# Design review: an antibody Fv against a Clostridium ArsR family regulator

Target, an ArsR family transcriptional regulator from Clostridium: MRVNYEILNILYHMEAWSKIVAATQKEIIAALAGEKVIFTEKTIYLHLRELIRLGYVKYGIMKLNAKTYYVSAKGLEWMKEMEKKDF

Starting Fv: VH: QVQLVQSGAEVKKPGSSVKVSCKASGGFFSVHPNSWVRQAPGQGLEWMGWILAEPGFTNYAQKFQGRVIITADESSNTAYMELNSLKSEDTAVYYCAKDGFVMVNGYVNKRGQKGGIWGQGTMVTVSS VL: DIVLTQTPLSLPVSLGDQASISCRSSQSLDSRYGRSRLHWYLQKPGQSPKLLIYKVSNRLSGVPDRFSGSGSGTDFTLKISRVEAEDLGVYFCSQNDIFRPMTFGAGTKLELK

Binder residues are marked HC (heavy chain) or LC (light chain), and unmarked residues are the target's. Numbering is sequential along each chain. All structures and binding outcomes here come from computational prediction, not measurement.

The starting site combines helices with an exposed loop. HC P33, HC L52 and LC I98 surround the loop's W17, while HC P55 and HC F57 cover S72, A73, L76 and E77. LC CDR3 gathers around Y12, and LC Y33 lies against E6, N9, H13 and E35.

## 1. HC CDR3, LC CDR1 and CDR3

HC F101->G / LC Y33->E / LC D97->E yields a binder predicted to grip about as firmly as the starting design, which stays. Originally, HC F101 grazes E15, LC Y33 hydrogen-bonds to E6, and LC D97 to Y12. The candidate has no reliable pose, so contacts cannot explain the tie.

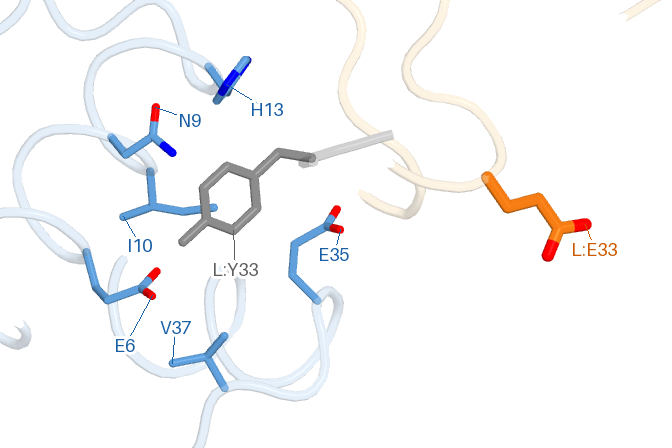
LC Y33->E is laid onto the earlier pose near E6, N9, H13 and E35, with the old side chain gray, the new one orange and target residues blue. Only one of the repeated predictions is pictured each time, with dashes for its possible hydrogen bonds; a bond that most other predictions lack is treated as absent in the text.

## 2. HC CDR2

The binder with HC L52->I / HC F57->Y should bind about as avidly as the best design so far, and is set aside. HC I52 meets W17 as leucine does. HC Y57 keeps the ring against L76 and E77 and adds a hydrogen bond to E77, while HC P55 loses L76. An exposed hydrogen bond competes with water and may add little.

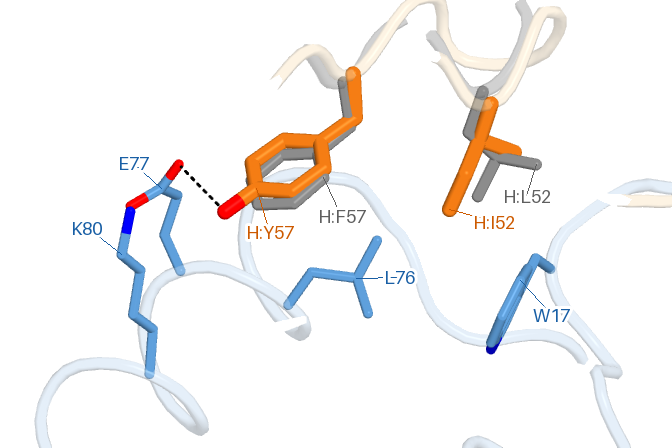
HC F57->Y / HC L52->I is shown with W17, L76, E77 and K80.

## 3. LC CDR1 and CDR3

In silico, LC Y33->T / LC D97->L should leave affinity about level, so the starting design remains. The small LC T33 only brushes N9, giving up tyrosine's broad contact, and LC L97 cannot hydrogen-bond to Y12. Those interactions seem dispensable at this stage.

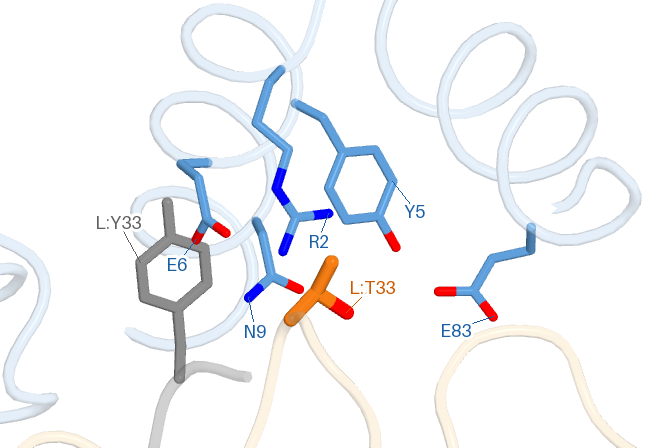
LC Y33->T is shown near E6 and N9, with the old binder laid onto the new pose.

## 4. HC CDR2 and CDR3

HC F57->L / HC N105->A gives a predicted grip much like that of the best design so far, and is not kept. HC L57 loses the ring's contact with L76 and E77. HC A105 rests on E27, whereas asparagine skims M14, A31 and E35. The pose shifts, bringing HC F28 to I20 and LC R37 into a salt bridge with E15, which may offset the loss.

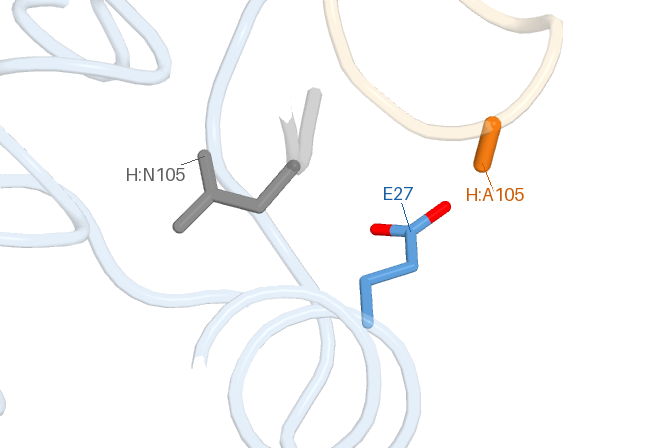
HC N105->A is shown beside E27, with the old binder laid onto the new pose.

## 5. HC CDR2 and CDR3

The binder with HC P55->Q / HC Q113->A should bind more avidly, and becomes the best design so far. Proline lies against S72, A73 and L76 but cannot donate hydrogen bonds. HC Q55 stays against S72 and A73 while its amide bonds to the backbone of W17, V71 and A73.

As the pose adjusts, HC E54 bonds to the K19 backbone, and HC V102 and LC R37 engage E15. HC position 113 has no stable contact either way, so glutamine at HC 55 is the likelier cause, though it is not tested alone.

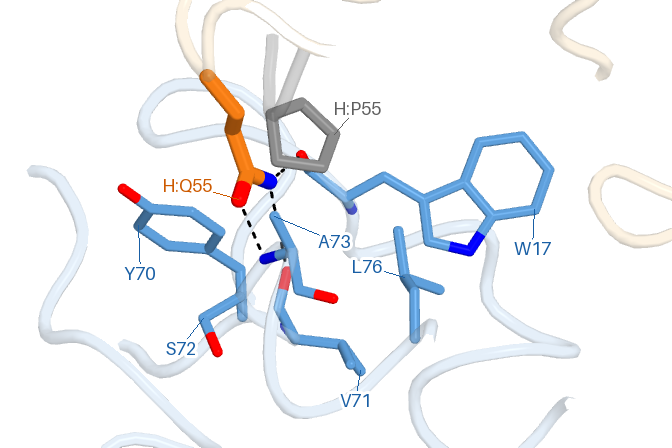
HC P55->Q is shown among W17, Y70, V71, S72, A73 and L76.

## 6. HC CDR3, LC CDR1 and CDR3

HC G100->A / LC Y33->F / LC I98->Y is predicted to leave affinity roughly unchanged from candidate 5, which stands. LC F33 still covers N9, I10, H13 and E35 but has no hydroxyl for E6. LC Y98 retains W17 while losing Y12 and L76, and HC A100 gives up a faint touch on E15. A new hydrogen bond from HC N59 to K80 may partly compensate.

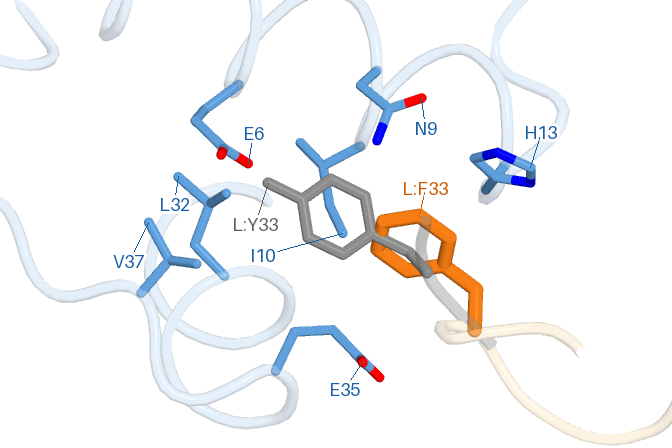
LC Y33->F is shown with E6, N9, I10, H13 and E35.

## 7. LC CDR1 and CDR3

LC Y33->G / LC D97->Y / LC I98->A yields a binder expected to hold about as firmly as the best design so far, and is left behind. LC G33 and LC A98 shed their predecessors' packing, offering only backbone hydrogen bonds to E35 and Y12 respectively. LC Y97 loses aspartate's bond to Y12. The contacts do not explain why so much can go at no evident cost.

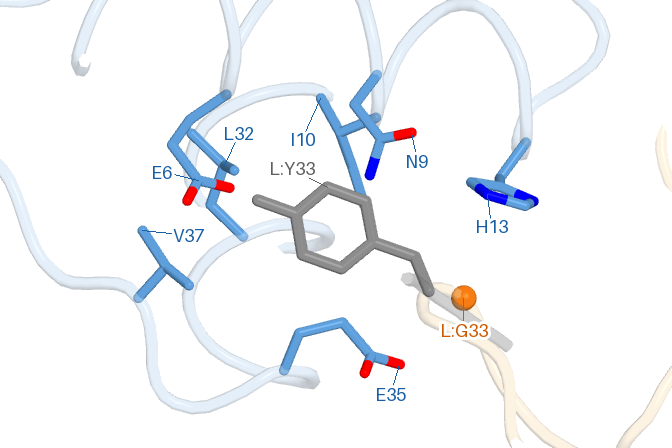
LC Y33->G is shown with N9, I10, H13 and E35.

## 8. HC CDR1 and CDR2

The binder with HC H32->F / HC G56->D should bind about as avidly as candidate 5, which remains the base. Histidine grazes E15, whereas HC F32 finds a nonpolar partner in V21. HC 56 stays clear of the target. Elsewhere, HC V102 loses its backbone bond to E15 and LC R32 nears the similarly charged R2, perhaps cancelling any benefit.

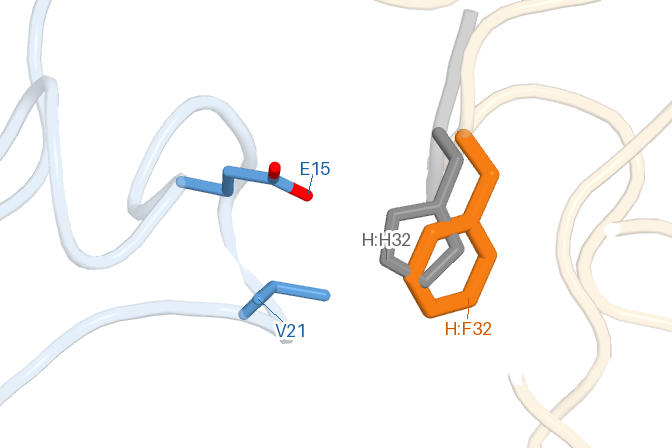
HC H32->F is shown with E15 and V21.

## 9. HC CDR1 and CDR2, LC CDR1 and CDR2

In silico, HC F28->Y / HC L52->D / LC Y33->K / LC K55->H should lower affinity sharply, and is dropped. Beforehand, HC F28 lies on I20, HC L52 skims W17 and L76, LC Y33 covers the helix around H13, and LC K55 brushes H13 and E15. No dependable pose emerges afterward. An aspartate beside nonpolar W17 and L76 is a plausible liability, but no edit can be singled out.

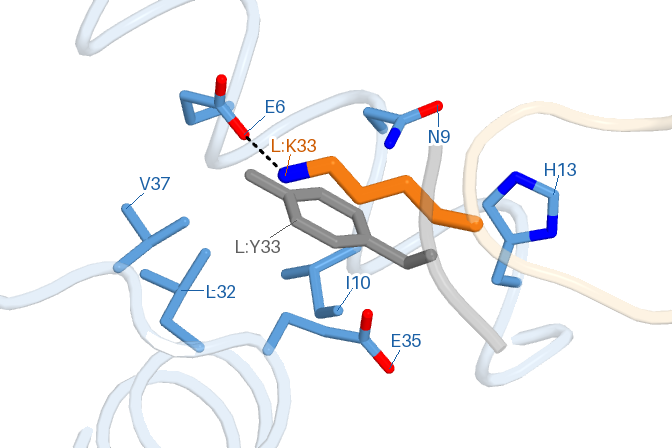
LC Y33->K is shown with E6, N9, I10, H13 and E35.

## 10. HC CDR3 and LC CDR3

HC N109->V / LC I98->L / LC F99->L yields a binder predicted to grip more firmly, and replaces candidate 5. LC L98 keeps Y12 and W17 but releases L76. The backbone bond to Y12 passes to LC L99, which forgoes phenylalanine's reach to L76, M79, K80 and E83.

HC 109 makes no lasting contact, but in the shifted pose HC V108 forms a backbone-to-backbone bond with I20 and leans on V21. This new seating may outweigh the loss of the HC F101 and HC V102 bonds to E15, and the approach of acidic HC D99 to that glutamate.

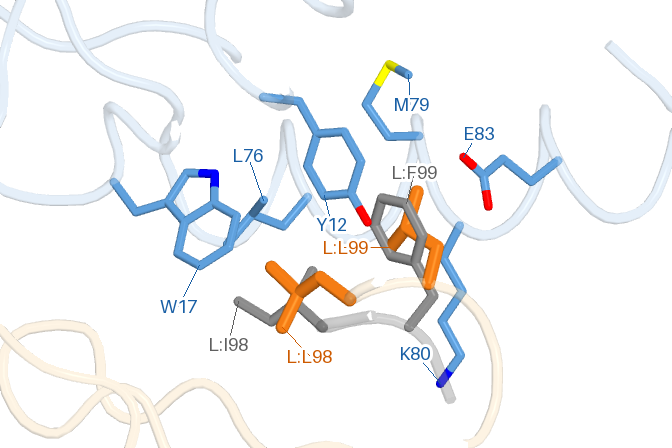
LC F99->L / LC I98->L is shown with Y12, W17, L76, M79, K80 and E83.

## 11. HC CDR2 and CDR3

The binder with HC F57->L / HC Y107->V / HC V108->P should bind less avidly than candidate 10, and is discarded. The pose moves and all three positions disengage: HC 57 from A73, L76 and E77, HC 107 from I61, M62 and K63, and HC 108 from I20 and V21. Proline also lacks the backbone NH a hydrogen bond may need. Since candidate 4 tolerates HC L57, the CDR3 edits are the stronger suspects, although the surrounding design differs.

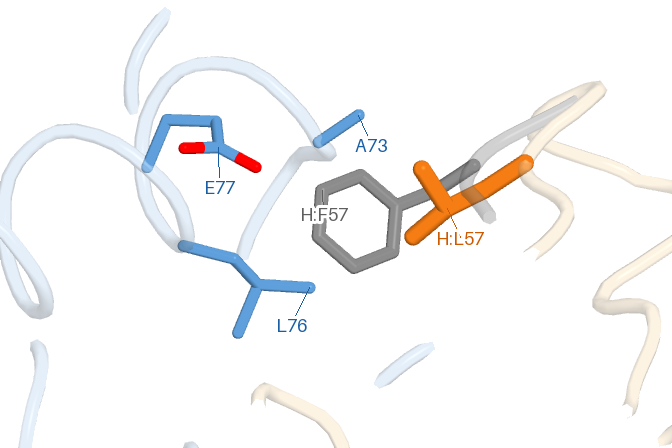
HC F57->L is shown with A73, L76 and E77.

## 12. HC CDR2 and CDR3, LC CDR1

HC F57->D / HC K114->R / LC Y33->N is predicted to lower affinity greatly, so candidate 10 stays. The edits remove the rings on L76 and E77 and on I10, H13 and E35, and alter a lysine that grazes W17. Aspartate near E77 could be repelled, but with no trustworthy pose this is conjecture.

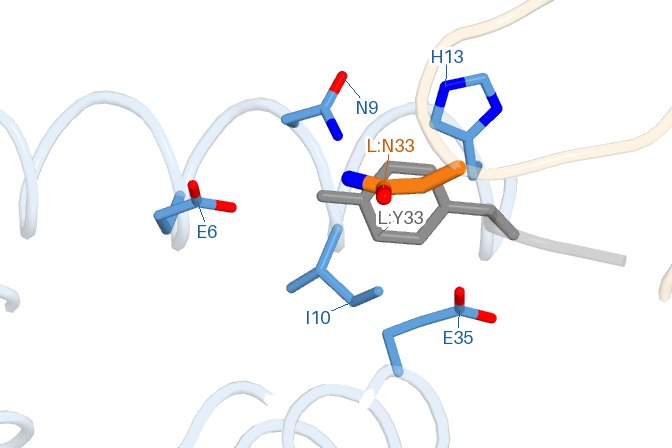
LC Y33->N is shown with E6, N9, I10, H13 and E35.

## 13. HC CDR1, LC CDR2 and CDR3

HC F28->D / HC V31->G / LC V56->A / LC R100->K gives a firmer predicted grip, and all four edits carry forward. HC G31 trades valine's contact with I20 for a backbone bond to S18, possibly because glycine lets the loop approach more closely. HC D28 rests against I20, which phenylalanine only skims, and HC W50 gains W17. LC 56 remains out of contact and LC 100 still just brushes E83, pointing tentatively to the HC edits.

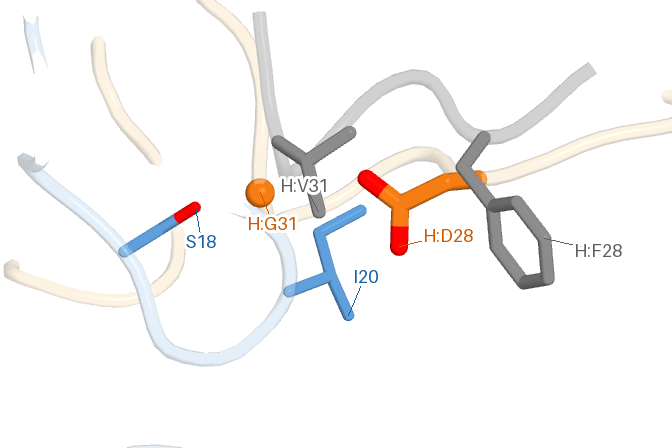
HC V31->G / HC F28->D is shown with S18 and I20.

## 14. HC CDR1 and CDR3

The binder with HC H32->F / HC R111->L should bind more avidly than candidate 13, and succeeds it. HC F32 settles onto I20 and V21, nonpolar residues that histidine scarcely reaches. HC L111 surrenders arginine's salt bridge to E15, its V21 contact and its bonds to the M14 and E15 backbone. However, HC K110 takes over the salt bridge and the V21 contact. HC F32 brings no net gain in candidate 8, so any benefit seems to depend on context.

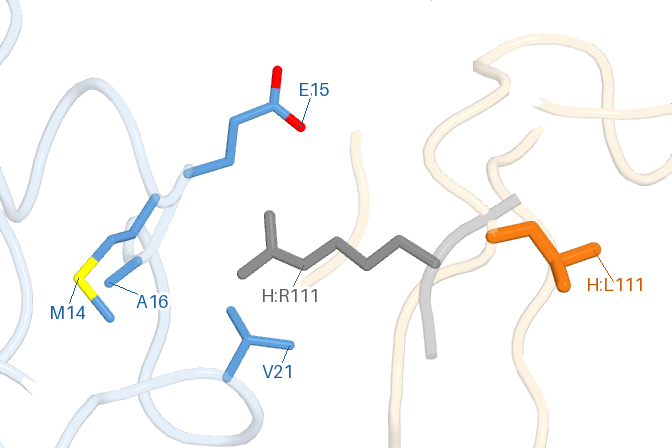
HC R111->L is shown with M14, E15, A16 and V21.

## 15. HC CDR3, LC CDR1 and CDR3

In silico, HC K110->S / LC Y33->H / LC L98->R should lower affinity relative to candidate 14, and is not retained. Short, neutral HC S110 loses the E15 salt bridge and V21. LC H33 bonds to E35 but releases N9 and I10. LC R98 keeps Y12 and W17 and adds a hydrogen bond to H13 and a salt bridge to E83. These polar gains apparently fail to repay the losses.

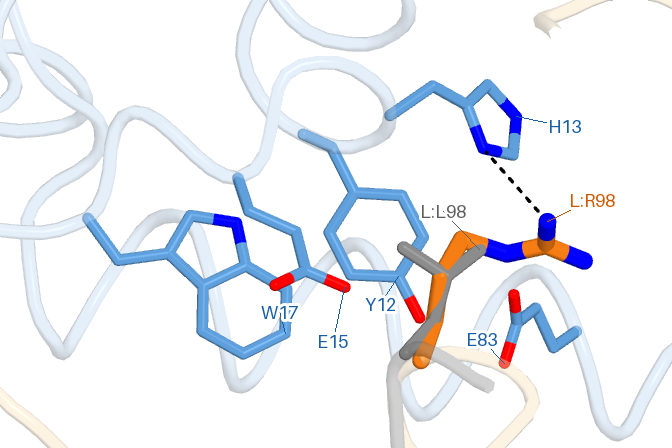
LC L98->R is shown with Y12, H13, E15, W17 and E83.

## 16. LC CDR1 and CDR3

LC R37->Y / LC M102->T yields a binder predicted to grip far less firmly, leaving candidate 14 in place. Arginine bonds to the H13 backbone, while LC Y37 bonds to and lies against H13 itself. LC 102 has no stable contact in either form. HC W50 loses W17, HC Y107 loses K63 and LC L98 loses E15, though other residues gain W17 and E6. Removing positive charge near E15 may matter, but the contacts do not account for so large a fall.

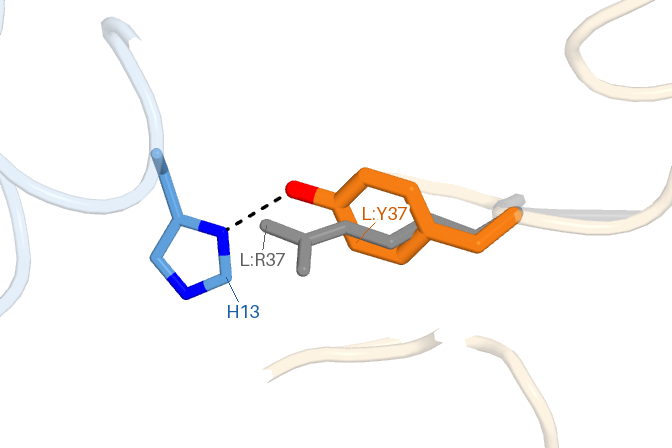
LC R37->Y is shown beside H13, with the old binder laid onto the new pose.

## 17. HC CDR2 and CDR3, LC CDR1

The binder with HC F57->N / HC V108->W / LC Y33->H / LC R35->Q should bind much less avidly than the best design so far, and is dropped. HC N57 reaches A73 instead of L76 and E77, and bulky HC W108 only glances off I20 and V21. LC H33 again bonds to E35 at the expense of N9 and I10, LC Q35 loses a light touch on H13, and HC Q55 slips from Y70. Poorer packing at several points probably adds up.

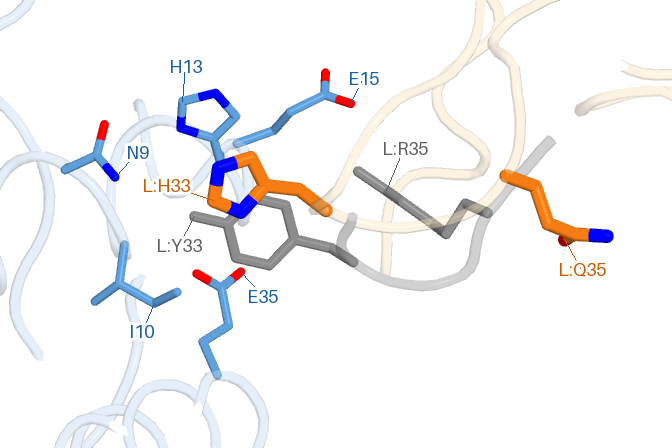
LC Y33->H / LC R35->Q is shown with N9, I10, H13, E15 and E35.

## The resulting design

Candidate 14 is the overall best, combining the edits of candidates 5, 10, 13 and 14. It has a confidently modelled interface and is predicted to bind far more strongly than the starting Fv.

Final Fv: VH: QVQLVQSGAEVKKPGSSVKVSCKASGGDFSGFPNSWVRQAPGQGLEWMGWILAEQGFTNYAQKFQGRVIITADESSNTAYMELNSLKSEDTAVYYCAKDGFVMVNGYVVKLGAKGGIWGQGTMVTVSS VL: DIVLTQTPLSLPVSLGDQASISCRSSQSLDSRYGRSRLHWYLQKPGQSPKLLIYKASNRLSGVPDRFSGSGSGTDFTLKISRVEAEDLGVYFCSQNDLLKPMTFGAGTKLELK

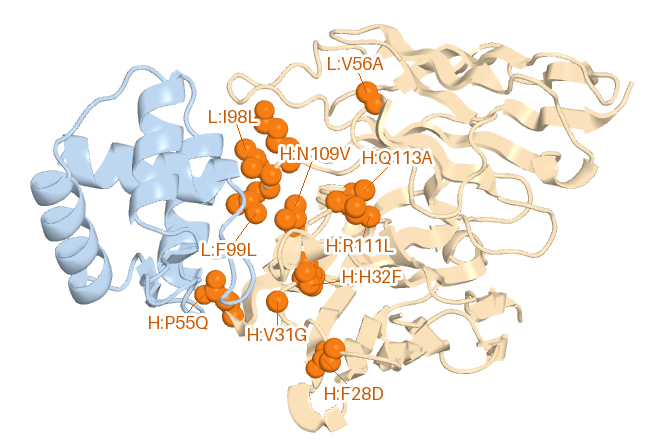
The final complex shows the target in pale blue, the binder in pale orange and side chains that differ from the start as orange spheres.

## What this target wants

The predictions favor close coverage of the loop from E15 to V21, supported by the neighboring helices. Because edits always come in groups, each preference is an inference.

Nonpolar side chains suit W17 and Y12, supplied by HC W50, HC L52, LC L98 and LC L99. They also suit I20 and V21, through HC F32 and the compact HC V108. The favored polar contacts largely address the target's backbone: HC Q55 at W17, V71 and A73, HC G31 at S18, HC E54 at K19, and LC R37 at H13. E15 is well served by a long, positively charged side chain such as HC K110.

At the edges, the predictions favor keeping rings at HC 57 over L76 and E77, HC 107 against K63, and LC 33 beside H13. Early designs tolerate leucine at HC 57 and even glycine at LC 33, yet every candidate replacing either ring after candidate 10 fares worse.

Changes to avoid, each seen only alongside others, are aspartate at HC 52, aspartate or asparagine at HC 57, proline or tryptophan at HC 108, and loss of positive charge at HC 110 or LC 37. An added hydrogen bond or salt bridge does not by itself ensure stronger predicted binding.